The starting design is a 92-residue minibinder modelled against a Barstar (barnase inhibitor) domain-containing protein from Psychrobacter. Its first strand pairs with a target strand, while its second helix and the preceding loop rest on the neighbouring surface. All structures and binding effects described here are computed, and none has been measured.

Target sequence: MSEVLDKATLLTHLAHACDFPSYFSPNWDSAWDCLTDSAVTHLILNLTTVEKINTEDFNVFKSIINDAYREFGKPQLWVIISPTNEA

Starting binder sequence: EGQGIIILVSDGKDEYMIEYEYDDDEKEYRLRLYKPDGDDWILLEELIAPEDEYSSEEAIKKFLKNVEKKYPHLFKNDPKFTPEYIFQLVNS

Structure prediction before any mutation:
């Protein structure tokens, strides 16, 4: 759970969602290698508790996912912004 | 501009999906609003915007304006379900 969306939190999410090995080096190149090796077809990013977004980091993240999708047909980036069901 | 993103939104009662993509074969931006129905997604709104007529920003803004006009209820209950916030996520 993170209140800020930046490089560190995005890489942590990728590692968790795509089941990266525990010795994963937290950088964009390592994330690309693990992501493209992953069988994940839908990458779900939960922003419901995020209060700040580092735009530069999020744009790099989006471009990596889009490049993987364009080249390999996976994953699609899915973003959840309001999952609250407290009616 | 290689944007492809799906946004899941909920106002606490209903769920919706916004799809944004750029089709490199047709040279057009595609934006869609869906609502789930069982195992299927029902298309509620669509904008197909040729890149020679629209920038990505113009297409996203026009789509969100259309959604707000046709489904104004969606933007009343959740401070994050606003055209401005969705634009921030989609556009880069």
């Amino acid at each position: 759970m993170s209140e800020v969306l930046d490089k560190a939190t995005l890489l942590t999410h990728l590692a968790h969602a795509c089941d990266f090995p525990s010795y994963f080096s937290p950088n964009w190149d390592s994330a690309w290698d693990c992501l493209t090796d992953s069988a994940v077809t839908h990458l779900i990013l939960n922003l419901t508790t995020v209060e700040k977004i580092n735009t530069e980091d999020f744009n790099v993240f989006k471009s990596i996912i889009n490049d993987a999708y364009r080249e390999f047909g996976k994953p699609q980036l899915w973003v959840i912004i309001s999952p609250t069901n407290e009616a | 501009e290689g944007q492809g993103i799906i946004i899941l939104v909920s106002d606490g009662k209903d769920e919706y999906m916004i799809e944004y993509e750029y089709d490199d074969d047709e040279k057009e931006y595609r934006l869609r609003l869906y609502k789930p129905d069982g195992d299927d997604w029902i298309l509620l709104e669509e904008l197909i915007a040729p890149e020679d007529e629209y920038s990505s920003e113009e297409a996203i803004k026009k789509f969100l304006k259309n959604v707000e006009k046709k489904y104004p209820h969606l933007f009343k209950n959740d401070p994050k379900f606003t055209p401005e916030y969705i634009f921030q996520l989609v556009n880069s």

The backbones of binder I6 and L8 hydrogen-bond to target L77, V79 and I81. On one face of the paired strands, binder I6, L8 and M17 meet target W78. On the other, binder I5, I7 and V9 cover target L77, V79 and I81. Nearby, binder Y85 touches target I81, binder L89 lies against target L47 and F58, and binder K80 hydrogen-bonds to the backbone of target L47, T48 and V50. Each candidate is compared with the parent sequence, the best design up to that point.

The first candidate combines I6Q and L8S, and predicted binding is reduced. Glutamine hydrogen-bonds to target W78, but its backbone no longer pairs with target L77. Serine keeps its strand pairing while losing contact with target W78. Poorer nonpolar coverage of that ring is a plausible cause, although the mutations are not separated.

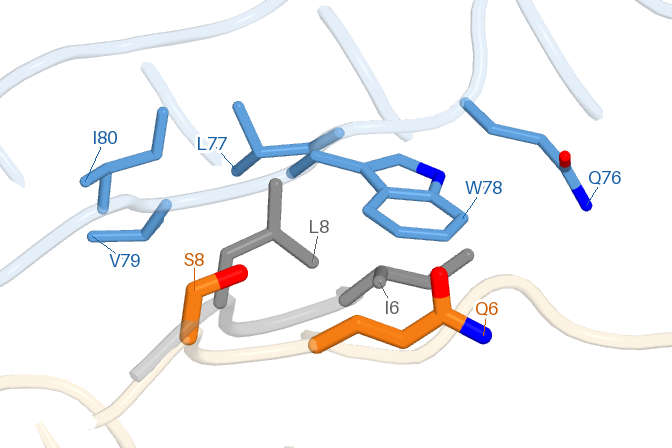
I6Q and L8S beside target Q76 to I80, with old side chains gray, new ones orange and target residues blue. Only one of the repeated predictions is pictured each time, with dashes for its possible hydrogen bonds; the text goes by what most predictions agree on, which may be fewer bonds.

With G12S, computed binding goes down sharply. This loop glycine only grazes target N85, and the candidate cannot be placed reliably. So faint a contact does not explain the loss; the loop may need a backbone shape that glycine adopts more easily.

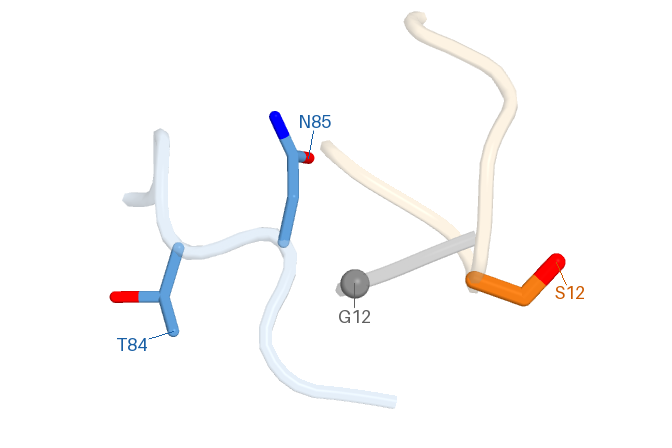
G12S, overlaid on the parent pose, near target T84 and N85.

Pairing G12S with M17I also makes binding far less likely, by the model. Binder M17, on the second strand, lies against target W78 in the parent, but the candidate has no dependable pose. Because G12S alone suffices for a large loss, the effect of isoleucine is unknown.

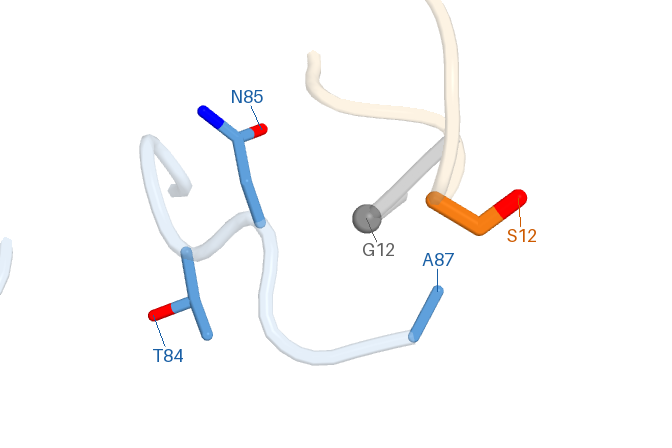
G12S from the double mutant, overlaid on the parent pose, near target T84, N85 and A87.

The F81V candidate is predicted to bind far better. The loop phenylalanine scarcely reaches target I81, whereas valine settles against it. Binder I7 also gains contact with target V79, and binder S10 meets target S82 and hydrogen-bonds to the backbone of target P83. The smaller side chain may let the loop and strand seat more closely. This candidate becomes the parent sequence.

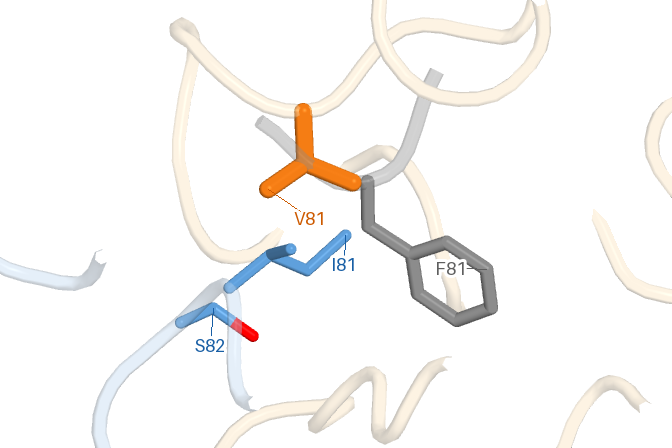
Binder F81V beside target I81 and S82.

Together, I5E and Y85L greatly reduce predicted binding. In the parent, binder I5 covers target L77 and V79, and binder Y85 spans target I53 and I81. No reliable pose emerges for the candidate. A charge on a nonpolar patch and a shorter helix side chain could each contribute.

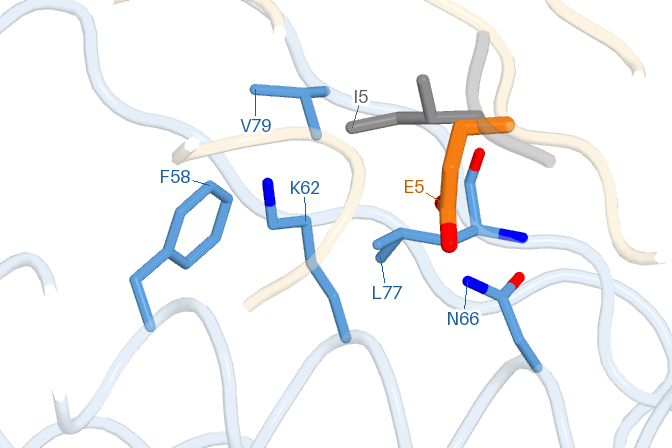
I5E, overlaid on the parent pose, among target F58, K62, N66, L77 and V79.

For L8G with L89G, computed binding falls steeply. The mutations remove side chains that cover target W78 and I80 from the strand and target L47 and F58 from the helix, and placement becomes uncertain. Besides giving up packing, glycine may destabilize both structural elements.

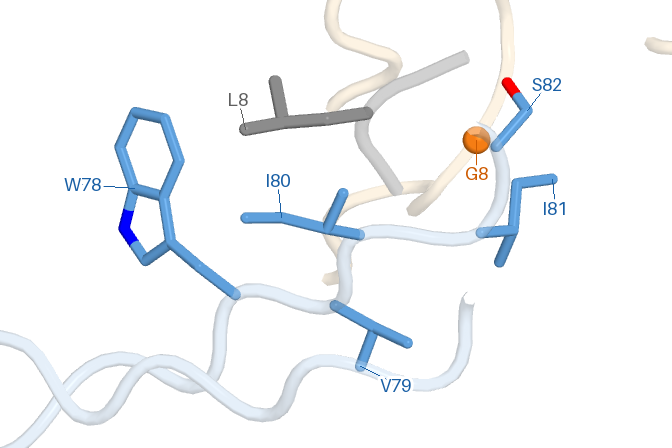
L8G, overlaid on the parent pose, beside target W78 to S82.

E1N and V9F together improve predicted binding. The terminal glutamate brushes target R70, while asparagine has no persistent partner. Phenylalanine, like valine, contacts target I81 and may bury it more fully. However, binder S10 and G12 lose contacts with target S82, P83 and N85, so the gain has no clear explanation in the contacts. Both mutations are carried forward.

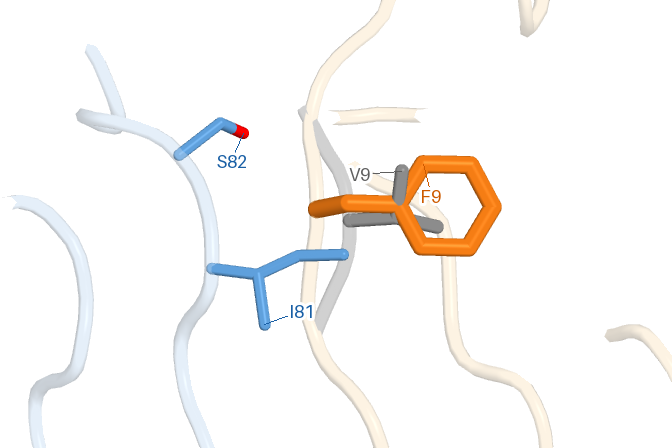
V9F beside target I81 and S82.

Q3P leaves predicted binding essentially unchanged. At the start of the first strand, a backbone hydrogen bond to target N66 gives way to proline packing against target N66 and R70. The exchange appears roughly even, and the parent sequence is retained.

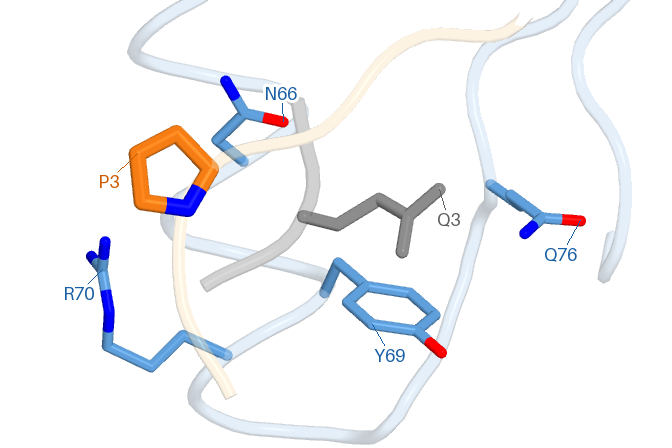
Q3P near target N66, Y69, R70 and Q76.

A candidate carrying E15G and N91E is about as likely to bind as its parent, by the model. Glycine on the second strand gives up contact with target T84 but also removes a negative charge near target E86, effects that may cancel. Binder loop position 91 only skims target K62 with either side chain. Neither mutation is kept.

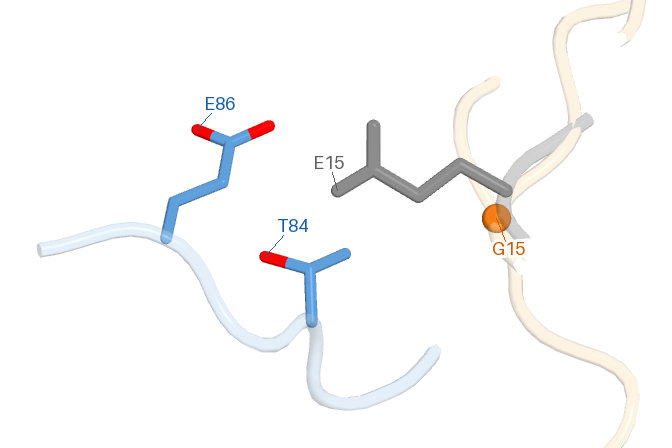
E15G near target T84 and E86.

With I6S and Y85R, computed binding holds about level. Serine preserves the strand pairing and contact with target W78. Arginine keeps target I53, loses target I81 and hydrogen-bonds to the backbone of target V50 and E51. Meanwhile, binder K80 releases target L47 and V50, and binder L89 gains target I53. Arginine may be taking over part of the lysine's role. The parent sequence stays the same.

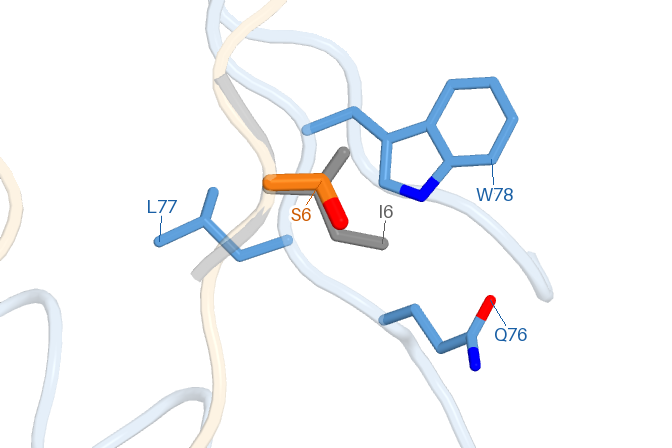
I6S from the double mutant beside target Q76, L77 and W78.

The combination of L89D and S92Q is predicted to bind far worse. In the parent, binder L89 rests on target F58 and makes a backbone hydrogen bond to target K62, while binder S92 hydrogen-bonds to target N59 and K62. The candidate adopts another pose in which neither new residue holds a contact. Aspartate is probably a poor partner for the aromatic ring, though its effect is not isolated.

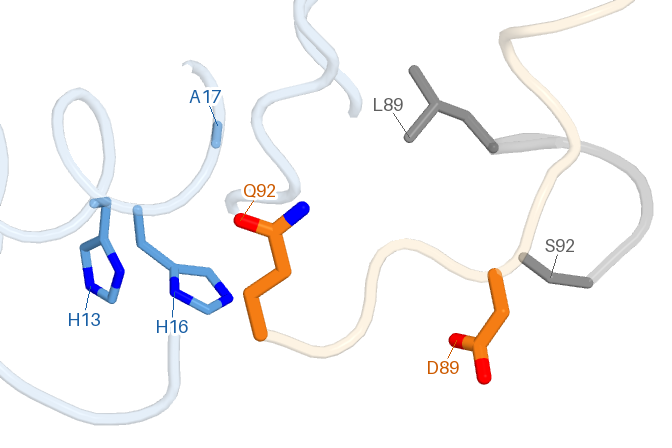
L89D and S92Q, with the parent overlaid on the candidate's pose, near target H13, H16 and A17.

S10N with Q88F strongly reduces predicted binding. Binder S10 makes a backbone hydrogen bond to target S82, and binder Q88, on the helix, lightly touches target I53 and T55. The candidate sits differently, with asparagine at target N66 and Q76 and phenylalanine lacking a steady partner. These contacts do not reveal which mutation drives the move.

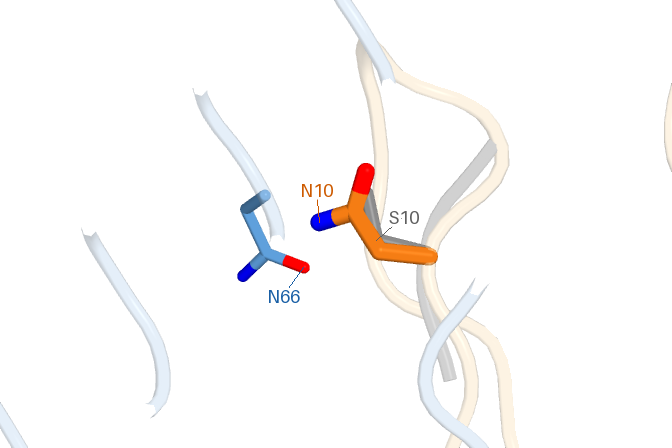
S10N, with the parent overlaid on the candidate's pose, near target N66.

For I6S alone, predicted binding is about unchanged. Serine still pairs with the backbone of target L77 and V79 and touches target W78, suggesting that this position does not need a large hydrophobic side chain. The mutation is not adopted.

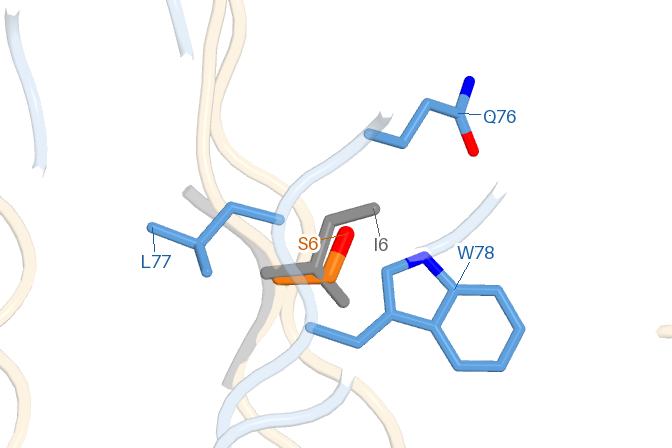
I6S beside target Q76, L77 and W78.

When K80V accompanies Y85M, computed binding goes down markedly. Valine cannot reproduce the lysine's hydrogen bonds to the backbone of target L47, T48 and V50, and the tyrosine's packing against target I53 and I81 also disappears. The binder relocates, bringing valine to target H42 and Q76 and leaving methionine loosely near target H42 and I44. Unlike the earlier arginine, methionine offers no side-chain donor for the target loop, which may matter here.

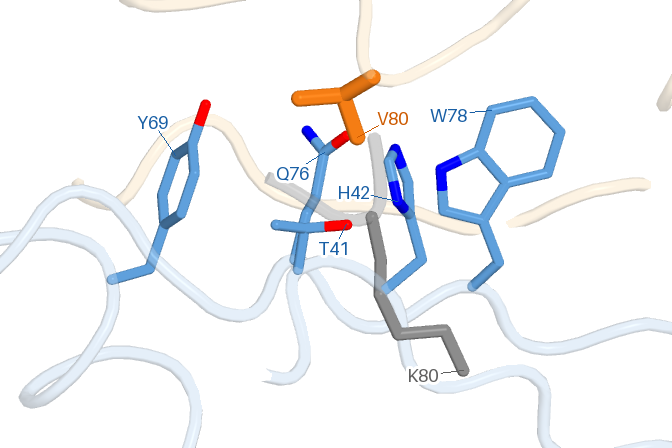
K80V, with the parent overlaid on the candidate's pose, near target T41, H42, Y69, Q76 and W78.

I6E with P36K is more likely to bind, by the model. Glutamate maintains the strand pairing and contact with target W78. On the third strand, proline has no lasting target contact, whereas lysine just reaches target E86. A weak charge attraction could help, but the contacts change little and neither mutation can be credited alone. Both enter the parent sequence.

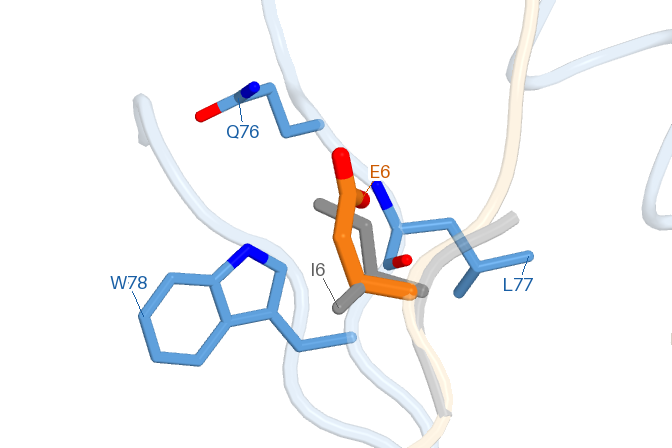
I6E beside target Q76, L77 and W78.

Predicted binding is reduced by N1Y with K36V. Binder N1 loses its marginal contact with target Y69 and binder K36 its approach to target E86, although binder W41 gains contact with target W78. The result fits a modest benefit from lysine near the acidic residue, without establishing one.

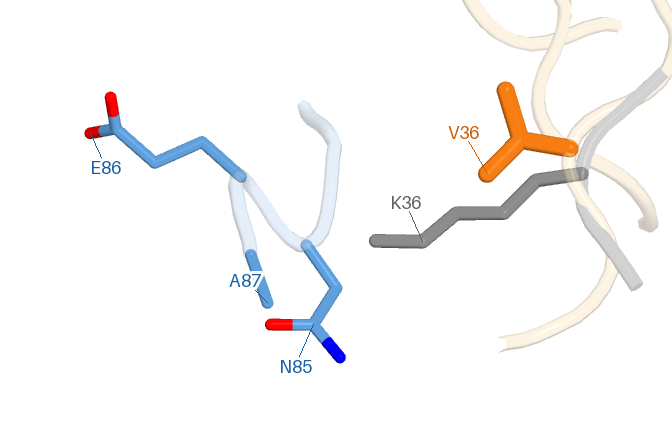
K36V near target N85, E86 and A87.

The L8V and N91W candidate is predicted to bind worse. Valine keeps the strand pairing and packing against target W78 and I80 but no longer reaches target E86. Tryptophan retains the backbone hydrogen bond to target K62, and binder W41 again meets target W78. Valine's shorter reach may be responsible, though a cost from the bulky tryptophan cannot be excluded.

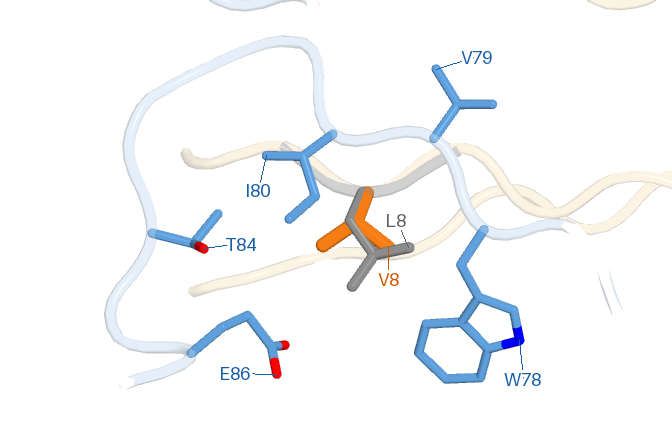
L8V among target W78, V79, I80, T84 and E86.

With L8W alone, computed binding goes down. Tryptophan preserves the strand pairing and contacts with target W78 and I80 but also loses target E86, and a new hydrogen bond from binder E6 to target W78 does not compensate. Since candidates with smaller residues here also fare worse, leucine's shape probably matters more than bulk.

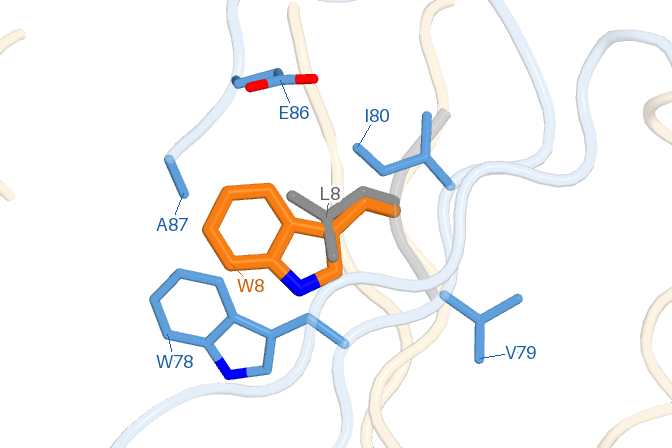
L8W among target W78, V79, I80, E86 and A87.

The best design overall carries E1N, I6E, V9F, P36K and F81V. It is predicted to bind far better than the starting design, and its interface is modelled with confidence.

Final binder sequence: NGQGIEILFSDGKDEYMIEYEYDDDEKEYRLRLYKKDGDDWILLEELIAPEDEYSSEEAIKKFLKNVEKKYPHLFKNDPKVTPEYIFQLVNS

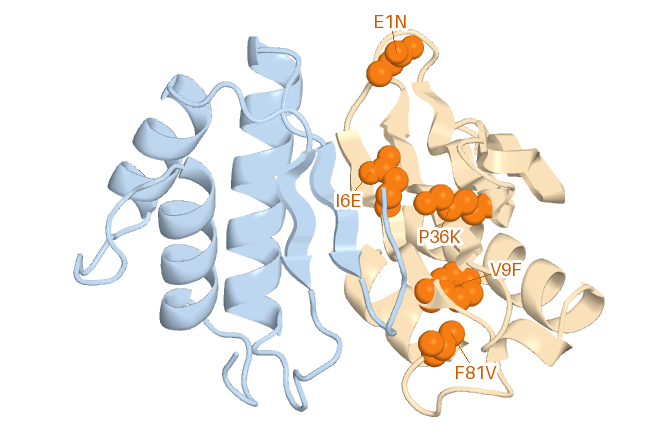
The final complex, with the target pale blue, the binder pale orange and side chains that differ from the start as orange spheres.

Against this target, the predictions favor a binder strand whose backbone pairs with target L77, V79 and I81, with hydrophobic side chains at binder positions 5, 7 and 9 and leucine at 8 over target W78 and I80. Binder position 6 is more permissive, accepting isoleucine, serine or glutamate. The clearest single gain comes from a compact valine at binder position 81, against target I81. Paired mutations further support lysine at binder position 80 to donate hydrogen bonds to the target loop, tyrosine or arginine at 85 over target I53, leucine at 89 against target F58, and possibly lysine at 36 near target E86. The predictions argue against replacing binder G12 with serine or resizing binder L8. With less certainty about individual mutations, they also disfavor changing binder S10 and Q88 together, removing the side chain at 89, and placing acidic residues at the nonpolar contacts made by binder positions 5 and 89.